The target is the ParE toxin of a parDE type II toxin-antitoxin system from Chitinophagaceae.

Target sequence: MQINYTTDAFYALIQLVNYIESKNTQGAGLRWLSRFEKFLERKLKSASQIKLCNNIAFQQLNLRCIYFNEWIVAFSVYEDSVLIEALLHKSRISD

Starting minibinder: MSIAEIIRGIFEILERLARKAFSGEDIEDAEREALEDIEEILERALSPEEARRYFRVVREELEEFLEELRRRRR

Here is the predicted structure of the unmutated complex.
Amino acid sequence: MQINYTTDAFYALIQLVNYIESKNTQGAGLRWLSRFEKFLERKLKSASQIKLCNNIAFQQLNLRCIYFNEWIVAFSVYEDSVLIEALLHKSRISD
Amino acid sequence: MSIAEIIRGIFEILERLARKAFSGEDIEDAEREALEDIEEILERALSPEEARRYFRVVREELEEFLEELRRRRR
Repeated sequence: MQINYTTDAFYALIQLVNYIESKNTQGAGLRWLSRFEKFLERKLKSASQIKLCNNIAFQQLNLRCIYFNEWIVAFSVYEDSVLIEALLHKSRISD
Repeated sequence: MSIAEIIRGIFEILERLARKAFSGEDIEDAEREALEDIEEILERALSPEEARRYFRVVREELEEFLEELRRRRR
């Protein structure tokens, strides 16, 4: 299963890593990123079995959601790959 | 190359740029070298089209990084 990122998701990820680095000791953001990557690899092995997001707009875009810590990862499933389309803090999303 | 490896490489380059900026090196030359190294990482890891799109995003983040460095120098 190949995991790809849209440019928006890539940007969000870089911004989040930079934010964590600025708020913590050097290397904290990169350690978070390592944990995030391992989480994605584990959870997205069964990506096609994961439900659509609860958020209506994401459902209409046919996006599925998983949660890592405080973060929502919205993605699409393709035949042999997954496309990460958004990464947002759970407080930024409502019904 | 995974997305985590790409981002790690970018941040290592940014850390080197910051050290050069505070050691008195020519910051414009250091910035150009950093962008070239970042572009090389992206081109090695991604298709040409993806590398161009990601590079644009990284350039925007680098500009914010440099503005912060300049602010701290006063």

Every structure and binding effect described here was predicted by computer, not measured.

The first design made the change I7T in the binder's first helix. The starting binder had no reliable docking position, so Ile7 had no contacts to go by. The binder with I7T was predicted to underperform this parent, and the change was dropped. It also lacked a reliable pose, so contacts couldn't explain the difference.

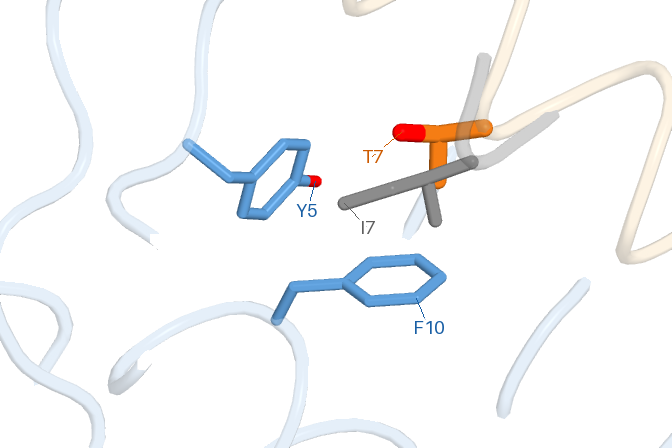
I7T near target Tyr5 and Phe10, with the old binder laid onto the new pose, the old side chain gray, the new one orange and target residues blue. Only one of the repeated predictions is pictured each time, with dashes for its possible hydrogen bonds; the text goes by what most predictions agree on, which may be fewer bonds.

Next came E50Q and R53E in the third helix, where neither old residue had dependable contacts. In simulations this variant was predicted to bind far more favorably, and it became the parent. It now docked in a defined way, with Glu53 hydrogen-bonding to target Thr7 and resting against it, while Gln50 made no lasting contact. A carboxylate is a good partner for a threonine hydroxyl, which suggested a role for Glu53, but the two changes were never separated.

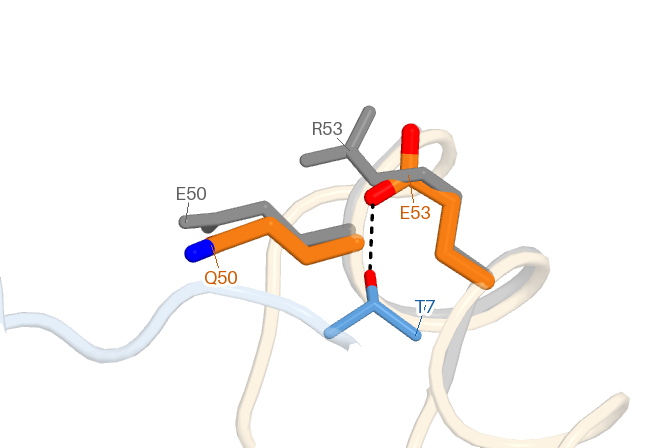
R53E and E50Q, shown with target Thr7.

R8S shortened a first-helix arginine that lay against target Leu30. The change likely favored complex formation and was kept. Ser8 only grazed Leu30, so a long, charged side chain may have been an awkward neighbor for that hydrophobic residue.

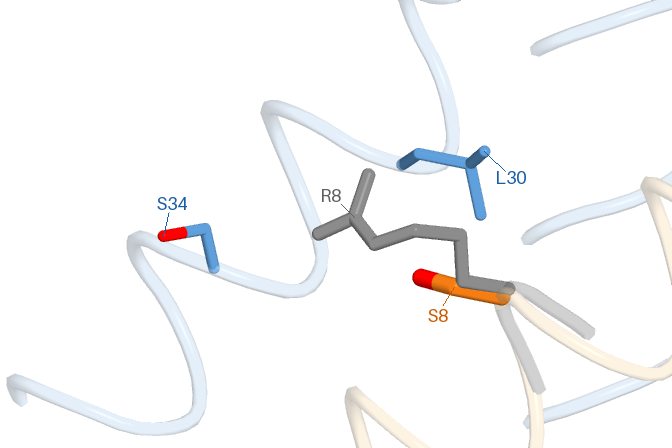
R8S beside target Leu30 and Ser34.

E61H replaced a third-helix glutamate that rested on target Tyr11. As modelled, this design was probably tighter than the parent, and it took its place. His61 also sat on Tyr11, and a mostly neutral ring may have suited that aromatic surface better than a carboxylate. The predicted gain came even though binder Glu53 eased away from Thr7 and binder Glu15 moved near the like-charged target Glu21.

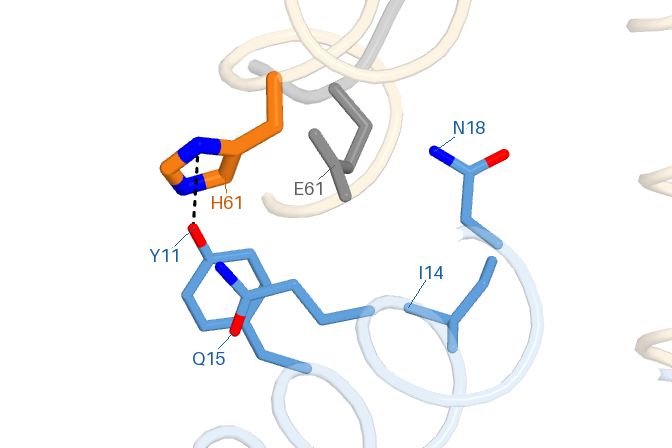
E61H among target Tyr11, Ile14, Gln15 and Asn18.

E53T altered the glutamate that by then only brushed target Thr7. Compared with the parent, it was predicted to reduce affinity sharply, and Glu53 stayed. Thr53 actually made closer contact with Thr7, so closeness alone wasn't enough. Glutamate's reach or charge may have mattered more.

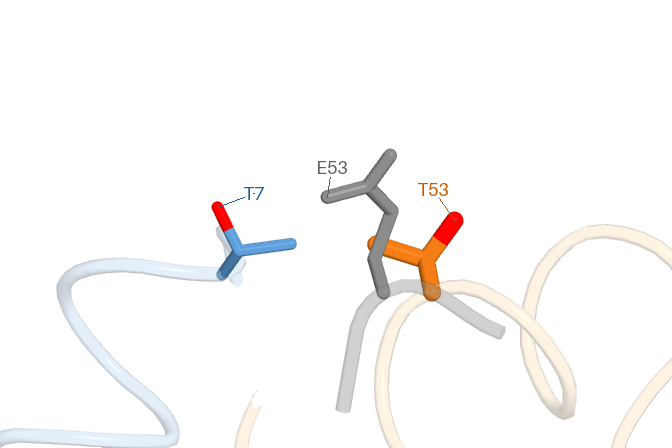
E53T next to target Thr7.

A4K put a long side chain in the first helix, where Ala4 touched target Leu33 and Glu37. The binder with A4K roughly matched the parent in the predictions and wasn't carried forward. Lys4 lay against Leu33 and Ser34, with no salt bridge to Glu37. Binder Glu53 regained close contact with Thr7 while binder Phe11 lost Leu30, so the gains and losses may have canceled.

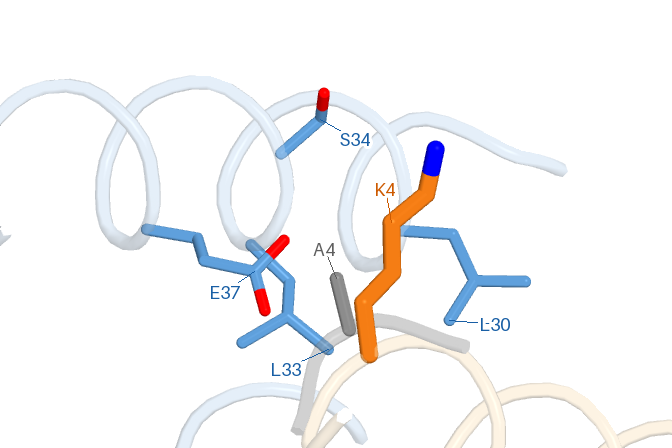
A4K with target Leu30, Leu33, Ser34 and Glu37.

E53Y swapped the glutamate at the edge of target Thr7 for an aromatic residue. The variant was computed to bind much less favorably than the parent and was discarded. Tyr53 leaned on Thr7, but binder Phe11 came off target Leu30 and binder Val58 came off target Phe10. The ring may have shifted the binder, on top of removing the carboxylate.

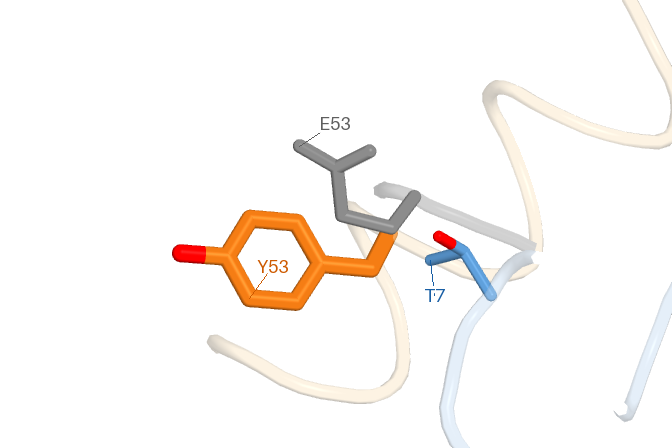
E53Y beside target Thr7.

L69K changed a leucine late in the third helix that lightly touched target Asn18 and Glu21. It likely disfavored complex formation, so Leu69 stayed. Lys69 grazed only Asn18 and didn't pair with Glu21. The unfavorable approach of binder Glu15 to Glu21 disappeared, but so did the contact of binder Val57 with target Phe10, which may have been worth more.

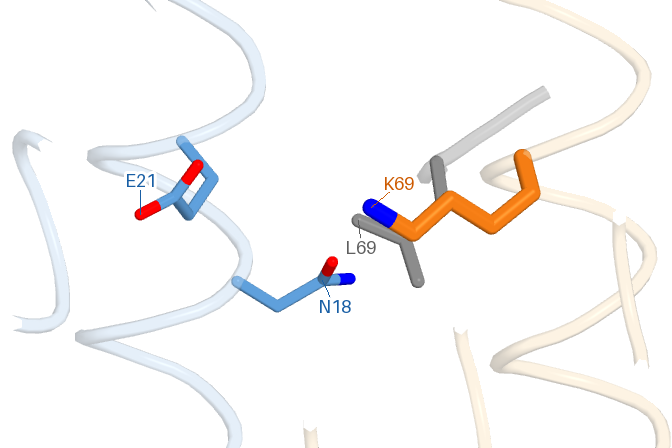
L69K near target Asn18 and Glu21.

I10R and Y54F were tried together. Binder Ile10 skimmed target Phe10 and Ile14, while binder Tyr54 lay on target Phe10 and hydrogen-bonded to the backbone of target Tyr5. This design was predicted to be far looser than the parent and was dropped. It no longer docked reliably. Placing a charge by a hydrophobic patch and removing a hydrogen-bonding hydroxyl were both plausible causes, and the pair couldn't distinguish them.

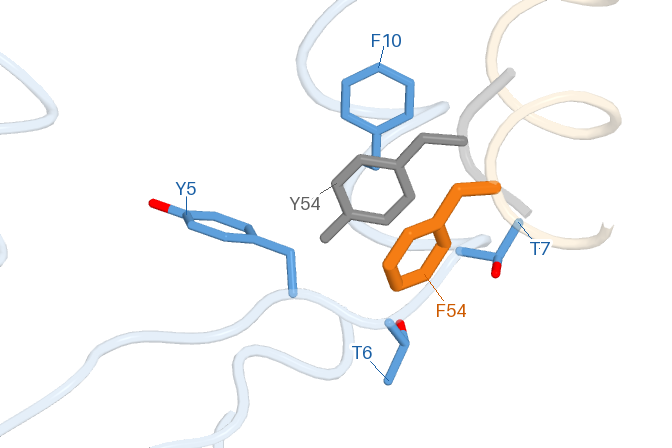
Y54F with target Tyr5, Thr6, Thr7 and Phe10, the variant laid onto the earlier design's pose.

V58I added one carbon to a third-helix valine that sat against target Phe10. It was predicted to reduce affinity greatly, and the parent was retained. Ile58 still met Phe10, but its neighbor Val57 no longer did. The fit was probably close enough that extra bulk held this part of the helix away from the ring.

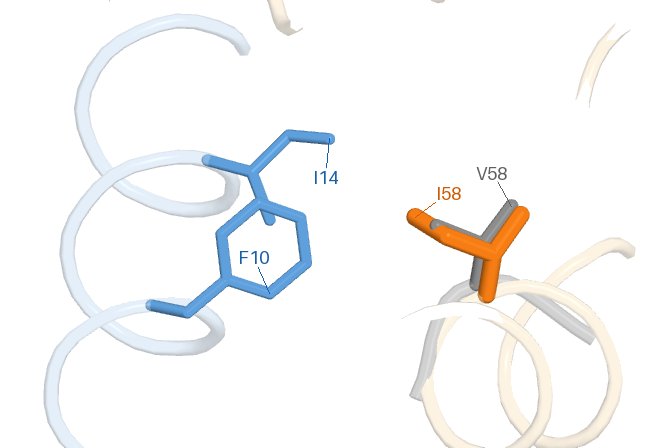
V58I with target Phe10 and Ile14.

S8D made an acid of the serine that just reached target Leu30. The binder with S8D was expected to underperform the parent and wasn't kept. Asp8 pressed against Leu30, and the binder gained contacts from Glu53 to Thr7 and from Glu68 to Asn18. However, binder Ala4 lost target Glu37 and binder Phe11 lost Leu30. As with arginine, a charged group against the leucine seemed a poor match.

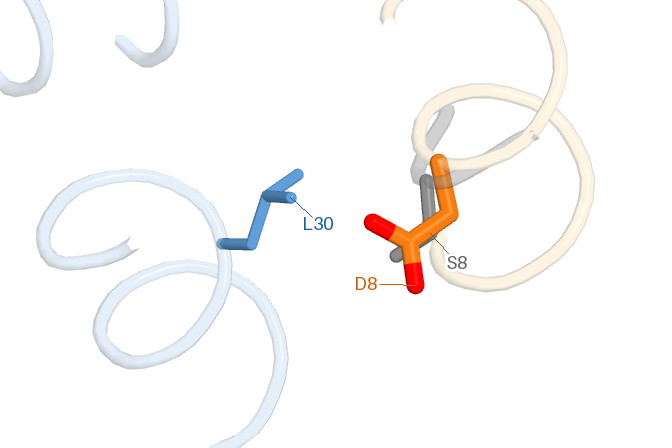
S8D next to target Leu30.

R19E reversed the charge of a first-helix arginine that had only glancing contact with target Gln26. In simulations the variant was predicted to bind more favorably, and it became the parent. Glu19 had no persistent target contact, so the contacts didn't account for the gain. Longer-range electrostatics or an effect within the binder could have contributed.

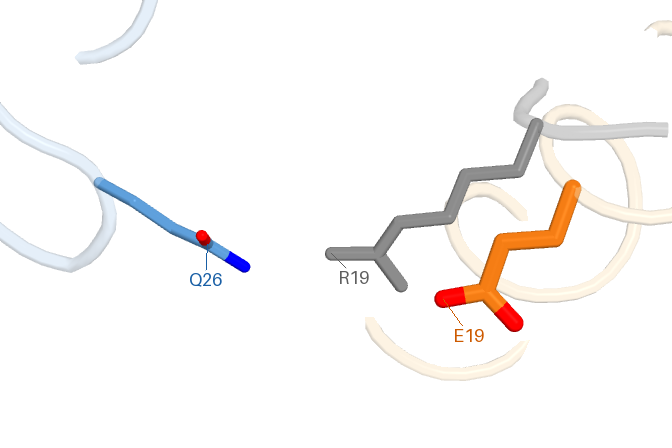
R19E near target Gln26.

E15L and V58L came as a pair. Binder Glu15 had been hydrogen-bonding to target Gln26, and Val58 rested on target Phe10. Together they likely disfavored complex formation strongly, and both were dropped. Leu15 lost the hydrogen bond and merely grazed target Glu21, while Leu58 reached Phe10 and Ile14. Binder Phe11 picked up Glu21, and His61 traded Ile14 for contact and a hydrogen bond with Tyr11. Binder Glu60 lost Tyr11, and Val57 again lost Phe10. That echoed V58I and suggested crowding, though the missing bond to Gln26 may also have hurt.

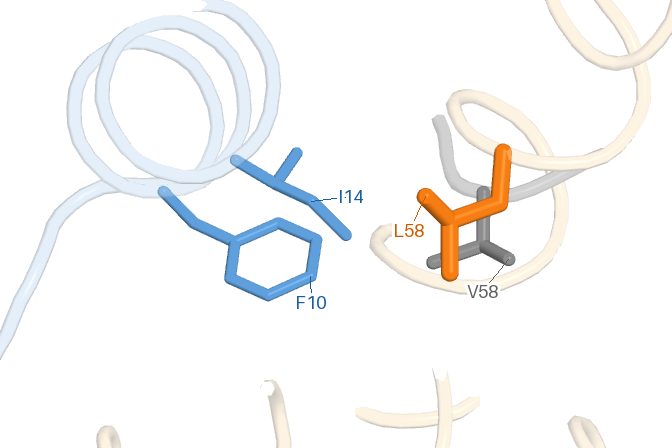
V58L with target Phe10 and Ile14.

Y54W and F65K both altered the third helix. Tyr54 had been touching target Thr7 and Phe10 and hydrogen-bonding to the Tyr5 backbone, whereas Phe65 had no regular target contact. The modelled design was probably tighter than the parent, and both changes were kept. Trp54 gave up the hydrogen bond but spread over Tyr5, Thr7 and Phe10, and Lys65 brushed Asn18. Binder Ile3 gained target Glu37 and binder Ile10 settled onto target Phe10, although Glu60 left Tyr11. The larger ring may have filled this region better, but replacing a hydrophobic residue that wasn't engaging the target could also have helped.

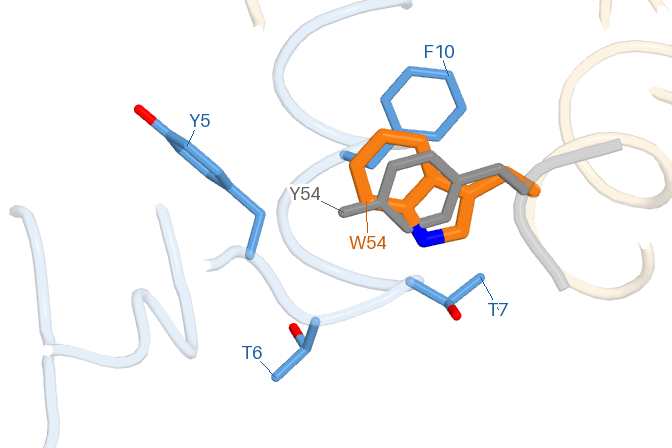
Y54W with target Tyr5, Thr6, Thr7 and Phe10.

S8E and H61E introduced two acids. Ser8 was in faint contact with target Leu30, and His61 now lay on target Ile14 and Asn18. The pair was predicted to reduce affinity and was set aside. Glu8 sat against Leu30, while Glu61 only skimmed Tyr11, Ile14, Gln15 and Asn18. Both fitted the earlier single changes, in which charge at position 8 and glutamate at position 61 had been less favored, though their shares of this loss were unknown.

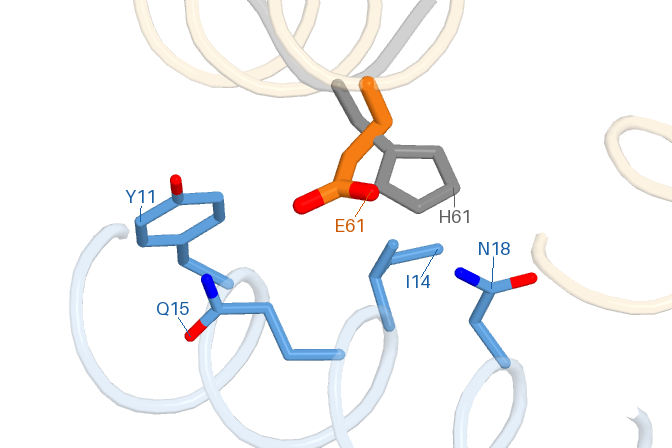
H61E among target Tyr11, Ile14, Gln15 and Asn18.

E53Y was then tried on the updated parent, in which Glu53 hydrogen-bonded to target Thr7. The binder with E53Y was predicted to underperform it by a wide margin, so Glu53 remained. This time there was no trustworthy pose at all. Along with the earlier threonine and tyrosine results, that suggested a hydroxyl couldn't stand in for the carboxylate here.

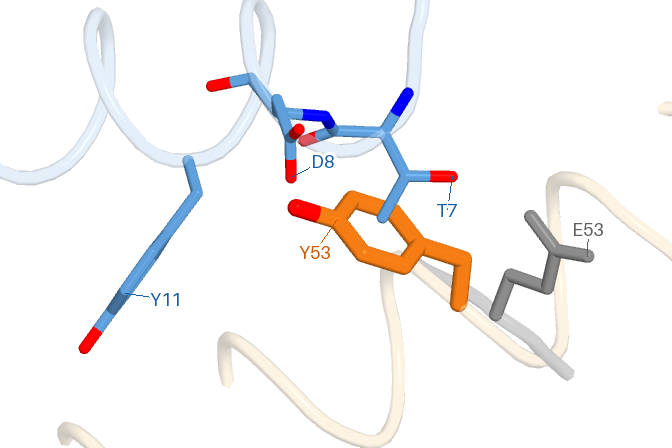
E53Y with target Thr7, Asp8 and Tyr11, the variant laid onto the earlier design's pose.

D29E and W54F were combined next. Asp29, in the second helix, had no consistent target contact, and Trp54 covered target Tyr5, Thr7 and Phe10. The variant was predicted to bind less favorably than the parent and was dropped. Glu29 stayed clear of the target too, while Phe54 touched Thr6, Thr7 and Phe10 but not Tyr5. Binder Ile3 lost target Glu37 and binder Ile10 lost target Phe10, the same contacts that had arrived with tryptophan. The smaller ring was the likelier cause, although D29E wasn't tested separately.

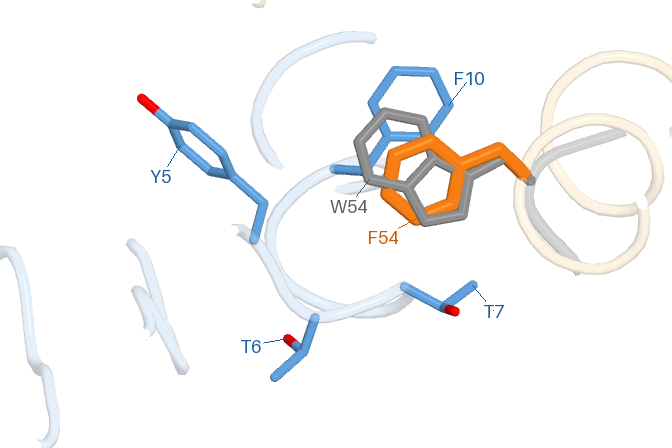
W54F with target Tyr5, Thr6, Thr7 and Phe10.

The best design overall carried R8S, R19E, E50Q, R53E, Y54W, E61H and F65K. It was predicted to bind far better than the starting binder, and its modelled interface was well defined.

Final sequence: MSIAEIISGIFEILERLAEKAFSGEDIEDAEREALEDIEEILERALSPEQAREWFRVVREHLEEKLEELRRRRR

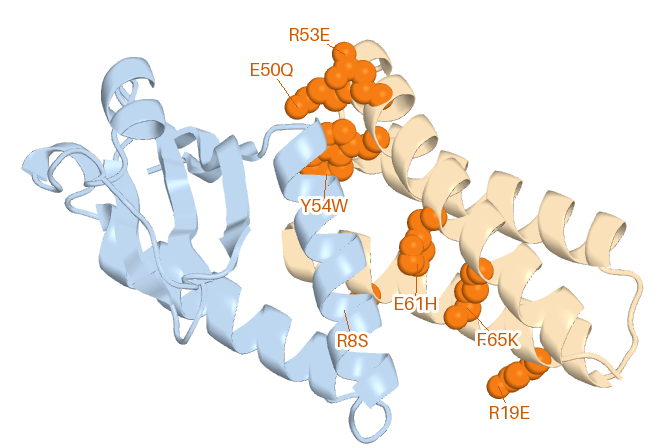
The whole final complex, with the target pale blue, the binder pale orange and side chains that differ from the start as orange spheres.

The predictions favored a binder whose first and third helices closed around target Phe10, using the hydrophobic side chains of Ile3, Ile7, Ile10, Trp54, Val57 and Val58. Binder Ile7 also reached target Leu13, Ile14 and Leu33, Ala4 met Leu33, and Phe11 covered Ile14, Val17 and Asn18. Position 54 appeared to suit a large aromatic ring extending to target Tyr5, while position 58 did best with valine. Histidine was preferred to glutamate at position 61, over target Ile14 and Asn18, and a small, neutral serine was preferred at position 8, beside Leu30.

Around that core, hydrogen bonds ran from binder Glu53 to target Thr7, Glu15 to Gln26 and Ser2 to Glu37. Glu53 had the best support, since every replacement brought a large predicted loss. Glutamate was also favored over arginine at position 19, for no clear structural reason.

The predictions argued against charge at position 8, extra bulk at 58, lysine at 69 and, less certainly, arginine at 10. Added contact at the changed residue was a poor guide, as it often came with lost contacts elsewhere and weaker predicted binding.